Client: The target is the MazG nucleotide pyrophosphohydrolase from Petrotoga: MKRLRGPKGCDPALSLARRIQENAAAVGFDWVEVKDVLDKVKEEVEELNEAKTQAEVEEEFGDLLFALVNLARFLKIDPEVSLRKASEKFIERFTQMEKAIEKDGKEFEALNLEELDKYWELIKKEEKR

The starting minibinder is: QPSSALPVFREMSNEELEEIIDTLSDIIDLLIEFFRDYARRNPKGSGKAIARLARTRAIRDFLRDIRKDARRALQ

Predicted starting complex, target first:
Amino acid sequence: MKRLRGPKGCDPALSLARRIQENAAAVGFDWVEVKDVLDKVKEEVEELNEAKTQAEVEEEFGDLLFALVNLARFLKIDPEVSLRKASEKFIERFTQMEKAIEKDGKEFEALNLEELDKYWELIKKEEKR
Amino acid sequence: QPSSALPVFREMSNEELEEIIDTLSDIIDLLIEFFRDYARRNPKGSGKAIARLARTRAIRDFLRDIRKDARRALQ
Repeated sequence: MKRLRGPKGCDPALSLARRIQENAAAVGFDWVEVKDVLDKVKEEVEELNEAKTQAEVEEEFGDLLFALVNLARFLKIDPEVSLRKASEKFIERFTQMEKAIEKDGKEFEALNLEELDKYWELIKKEEKR
Repeated sequence: QPSSALPVFREMSNEELEEIIDTLSDIIDLLIEFFRDYARRNPKGSGKAIARLARTRAIRDFLRDIRKDARRALQ
């Protein structure tokens, strides 16, 4: 007997995860409070930090994403919309970072991630909210 | 005009909200540690390293936004 049904055709991964969680909740398999879901997210991040192989990192990252979709569900946040907005924001900040690096007379590919992070954080602080 | 907060946070006591905020802060700190450790181990200019950093930052930023909303619900 199959209590969980995947949608037919292709679904984006976050929408699929949310659907699976909604179906599990409909048959009584769910968390009670937001704090319980947050504790699960914390556990998954702890496991991600403890992962020793690339395979373990990828598996635990998937578990973290699944837990975050569940957190979004409890908070009534649409995870697909949220990710789209974050992606668009990333593109804009990346463009501003490229311009700042060029203005300083530097080559983007010559910078390491720590140097790029400095530009990123500077751009973030300069944004008006 | 008051700022809106997520409905679930508006119904919590300050004690409950502080516990949520503390847990989010712990999670964010653990992700920042992951960021720094991962960045140190990856060669600069690697497309995979940049893509992984972006995904981890998106998660961190999502959690920071939730924490900000929980803080706005405090009285």

How does it sit?

Consultant: Its second helix lies along target L38, K42 and V45. Its third meets hydrophobic target residues F61, L68 and F90, and a charged patch around E121 and K124. Every structure and effect here is computed, with no laboratory measurement.

Client: Binder F34, in the second helix, rests against target L48 and N49. Can F to L at position 34 be regarded as beneficial?

Consultant: No, it is predicted to be detrimental. Leucine only grazes those residues, probably lacking the ring's reach. The starting sequence remains the working design.

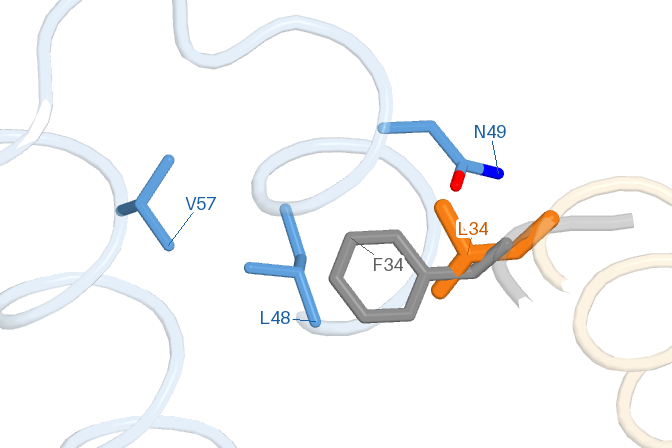
F to L at position 34 beside target L48, N49 and V57, with the old side chain gray, the new orange and the target blue. Each close-up shows one of several predicted models, with close polar atoms joined by dashes; the discussion ignores those that don't recur across predictions.

Client: Binder R64, in the third helix, sits near target K124. Is complex formation favoured or disfavoured by R to E at position 64?

Consultant: Favoured, in the prediction. Glutamate forms a salt bridge with target K124, and replacing repulsion with attraction apparently outweighs having target E121 nearby. This becomes the working design.

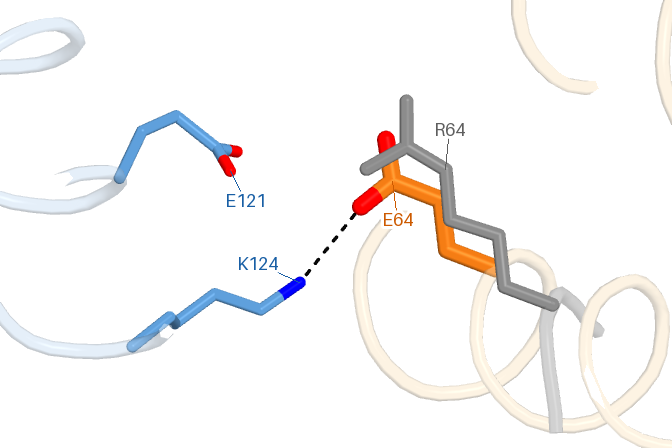
R to E at position 64, with target E121 and K124.

Client: Binder loop residue M12 touches target V34, while binder L63 grazes target L68 and L71. Up, down or flat: how do M to L at position 12 and L to M at position 63 affect binding?

Consultant: Down, as modelled, so both are dropped. Binder L12 loses its contact and M63 gains nothing firm, which may explain it.

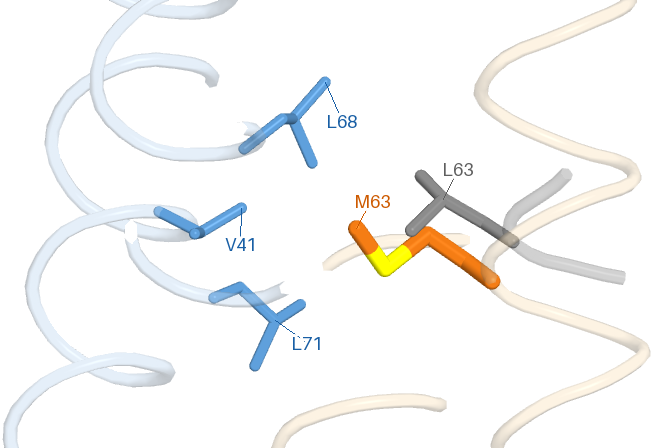
L to M at position 63, with target V41, L68 and L71.

Client: Binder D26 pairs with target K42, and binder A54 touches target F90. Are D to Y at position 26 and A to F at position 54 beneficial?

Consultant: No, they are predicted to be inconsequential, and neither is kept. Tyrosine trades the salt bridge for a hydrogen bond to target E46, and phenylalanine adds target M97 and W120. Gains and losses may cancel.

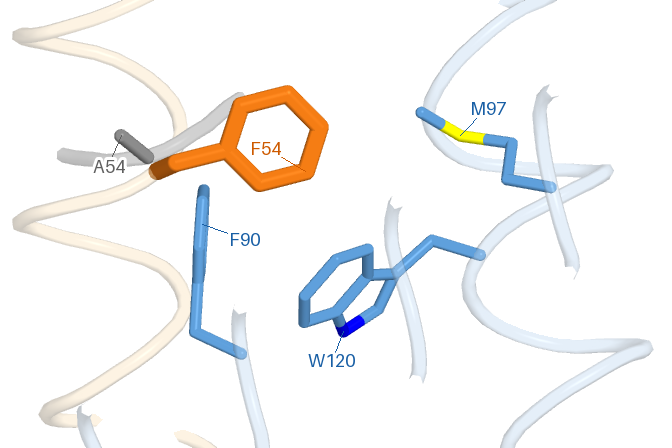
A to F at position 54, with target F90, M97 and W120.

Client: Binder R72, late in the third helix, brushes target R129. Does R to T at position 72 favour or disfavour the complex?

Consultant: Neither; predicted formation is unaffected. Threonine makes no lasting contact, and there is seemingly little to lose. Arginine stays.

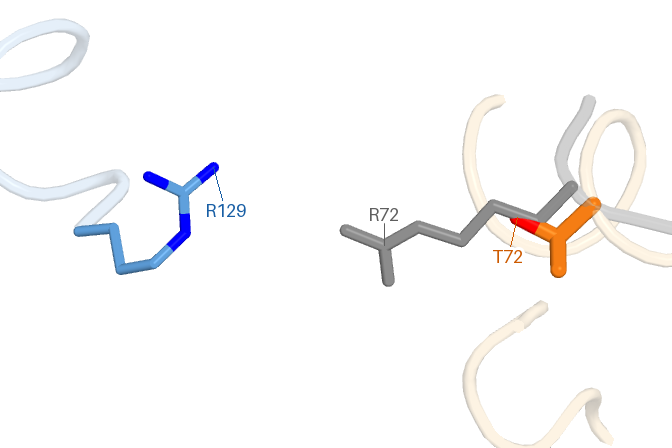
R to T at position 72, with target R129.

Client: Binder L30 lies against target K42, V45 and E46, and binder L31 also meets V45. Up, down or flat for L to Y at position 30 with L to I at position 31?

Consultant: Predicted binding goes far down, so both leucines stay. Local contacts persist, and tyrosine even adds a hydrogen bond to target E46. Binder L53 leaves target M97 and W120, but the contacts do not clearly explain so large a fall.

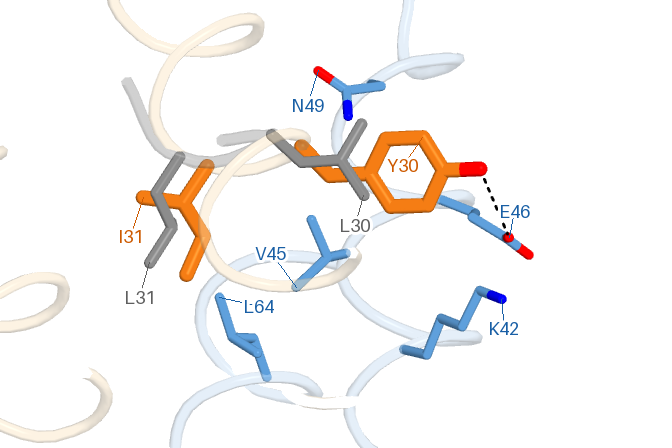
L to Y at position 30 and L to I at position 31, with target K42, V45 and E46.

Client: In the third helix, binder R55 has no stable partner, and F62 touches target L68 and I77. Can R to M at position 55 with F to W at position 62 be considered beneficial?

Consultant: Yes, the pair is predicted to help, and joins the working design. Methionine reaches target F61, while tryptophan adds target L71 and A72. Both plausibly cover more hydrophobic surface, though their contributions cannot be separated.

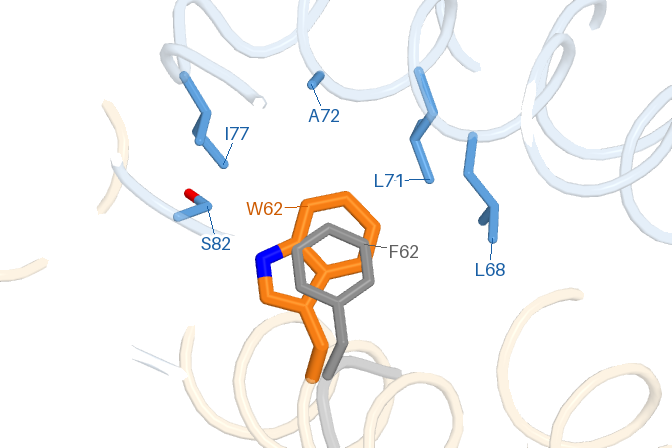
F to W at position 62, with target L68, L71, A72 and I77.

Client: Binder A39 contacts target L113, and binder T56 skims target F61. Is the complex favoured or disfavoured by A to Y at position 39 with T to F at position 56?

Consultant: Disfavoured, by prediction, so neither stays. Tyrosine keeps target L113 and phenylalanine meets target L48 and F61, but contacts elsewhere with target D117 and K124 disappear. The added bulk may disturb the fit.

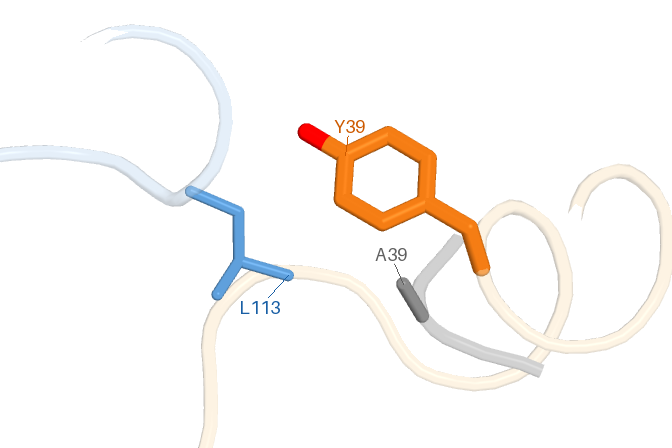
A to Y at position 39, with target L113.

Client: Binder A39 and A54 touch target L113 and F90 respectively. Up, down or flat for A to G at position 39 with A to V at position 54?

Consultant: Up, as computed, and both enter the working design. Glycine nearly lets go of target L113, valine holds target F90, and binder Y38 and R52 gain target V57 and F61 respectively. The helices may settle better, but neither change can be credited alone.

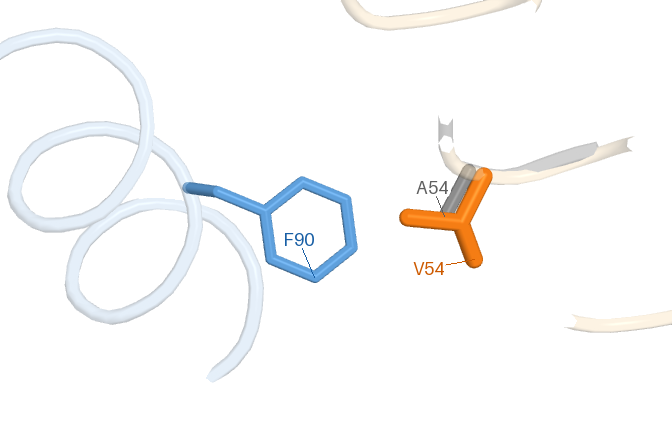
A to V at position 54, with target F90.

Client: Binder E16, in the second helix, has no regular contact, and K48, in the third, brushes target E58. Are E to R at position 16 and K to S at position 48 beneficial?

Consultant: No, they are predicted to be detrimental and are discarded. The new arginine pairs with target E33 and touches K35, while serine contacts nothing. Binder R52 loses target V57, E58 and F61, a possible cause.

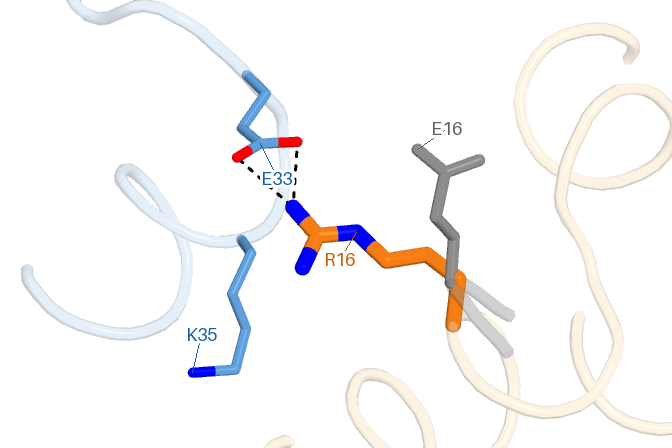
E to R at position 16, with target E33 and K35.

Client: Binder S3, in the opening loop, has no settled partner. Does S to D at position 3 favour or disfavour the complex?

Consultant: Neither, in the model. Aspartate finds no partner either, presumably being too distant, and is not kept.

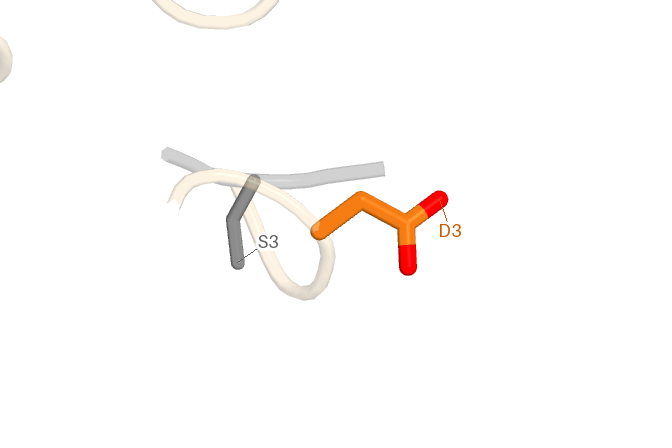
S to D at position 3, with no target residue close enough to draw.

Client: Binder E64 pairs with target K124. Up, down or flat for E to P at position 64?

Consultant: Sharply down, by prediction. The salt bridge vanishes and the binder shifts on the target. Proline lacks a backbone amide hydrogen and probably distorts the helix. Glutamate stays.

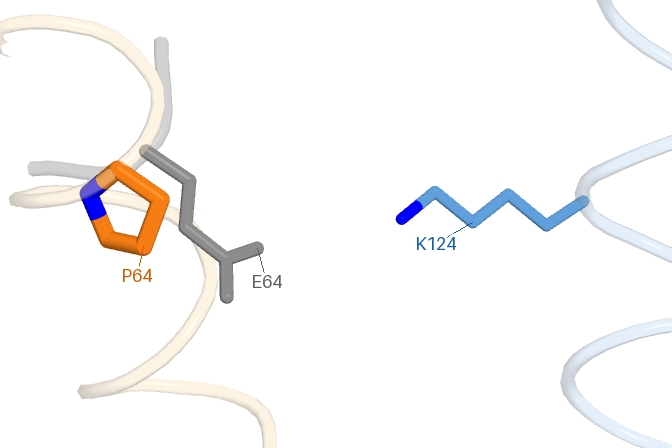
E to P at position 64, with target K124.

Client: Binder S3 and E16 both lack firm contacts. Is S to D at position 3 with E to R at position 16 beneficial?

Consultant: No, it is predicted to be inconsequential, and neither is kept. Arginine again pairs with target E33, to no evident benefit. That suggests the earlier setback involving this arginine owes more to replacing binder K48.

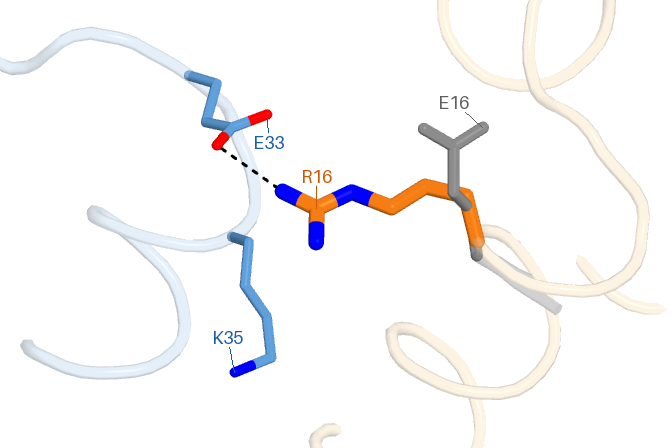
E to R at position 16, with target E33 and K35.

Client: Binder L31 meets target V45, and binder M55 meets target F61. Is the complex favoured or disfavoured by L to F at position 31 with M to Y at position 55?

Consultant: Strongly disfavoured, as modelled, so both are dropped. Phenylalanine adds target L64, but tyrosine loses target F61, and binder R52 parts from target Q54, V57 and E58. Either ring may fit poorly here.

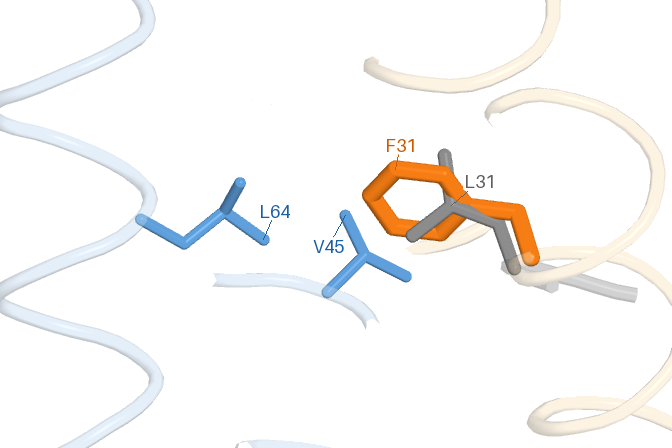
L to F at position 31, with target V45 and L64.

Client: Binder R52 makes polar contacts with target Q54 and E58 and leans on V57 and F61. Binder E11, in the first helix, has no partner. Up, down or flat for E to K at position 11 with R to I at position 52?

Consultant: Flat, by prediction, so the working design stands. Lysine stays free, while isoleucine retains target V57 and F61. The arginine's polar bonds therefore seem dispensable.

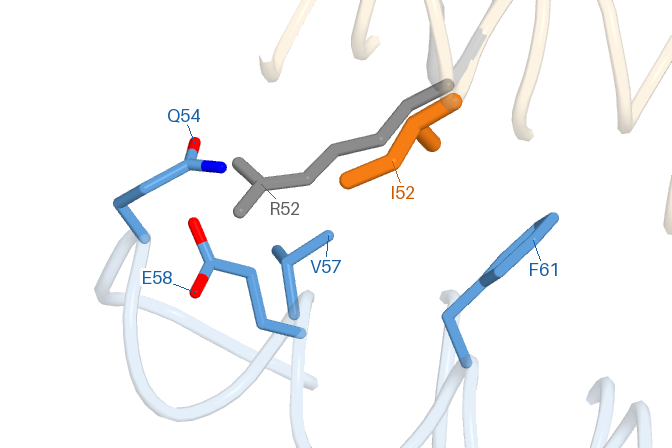
R to I at position 52, with target Q54, V57, E58 and F61.

Client: Binder L30 touches target V45 and E46, with a backbone hydrogen bond to N49, and binder E64 pairs with target K124. Are L to F at position 30 and E to D at position 64 beneficial?

Consultant: No, they are predicted to be highly detrimental, and neither is kept. The binder shifts, phenylalanine meets target V45, L48 and N49 without that hydrogen bond, and aspartate scarcely reaches target K124. The bulkier ring, the shorter acid or both could be responsible.

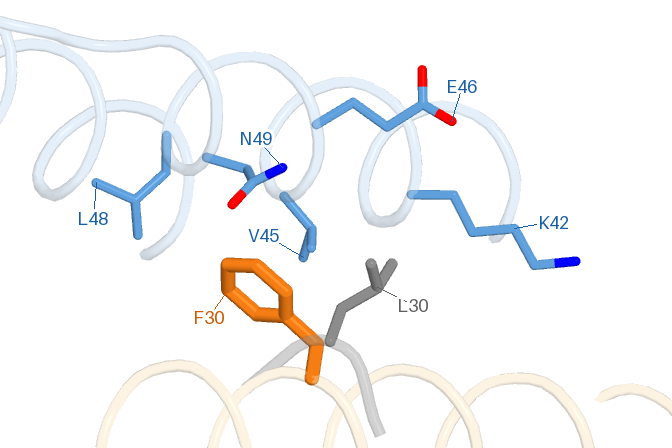
L to F at position 30, with target V45, E46, L48 and N49.

Client: Which design is best overall?

Consultant: The one carrying G39, V54, M55, W62 and E64, predicted to bind far better than the start: QPSSALPVFREMSNEELEEIIDTLSDIIDLLIEFFRDYGRRNPKGSGKAIARLVMTRAIRDWLEDIRKDARRALQ

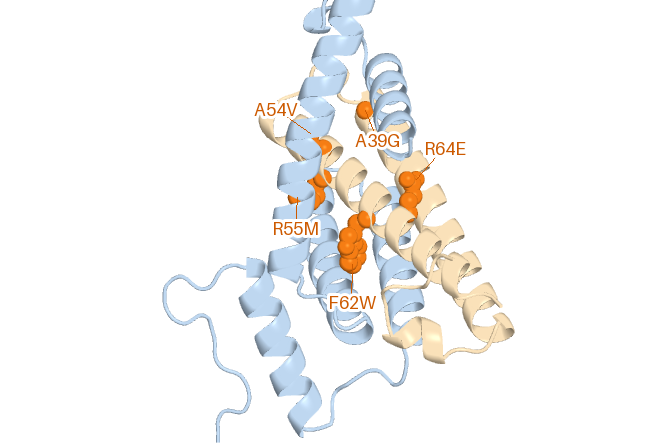
The final complex, with the target pale blue, the binder pale orange and side chains that differ from the start as orange spheres.

Client: What does this target want from a binder?

Consultant: The predictions favour two helices with closely fitted hydrophobic faces. On the binder's second helix, that means leucines at 30 and 31 against target V45, and phenylalanine at 34 against target L48. On the third, they favour methionine at 55 on target F61 together with tryptophan at 62 beside target L68, L71 and A72. Valine at 54, on target F90, is favoured in combination with glycine at 39, and position 52 seems to need only nonpolar packing. The clearest single gain is glutamate at 64, facing target K124.

They argue against arginine or proline at 64 and against shrinking 34 to leucine. Aromatic rings at 30, 31, 39, 55 and 56, aspartate at 64 and serine at 48 also look risky, though that evidence comes only from paired changes.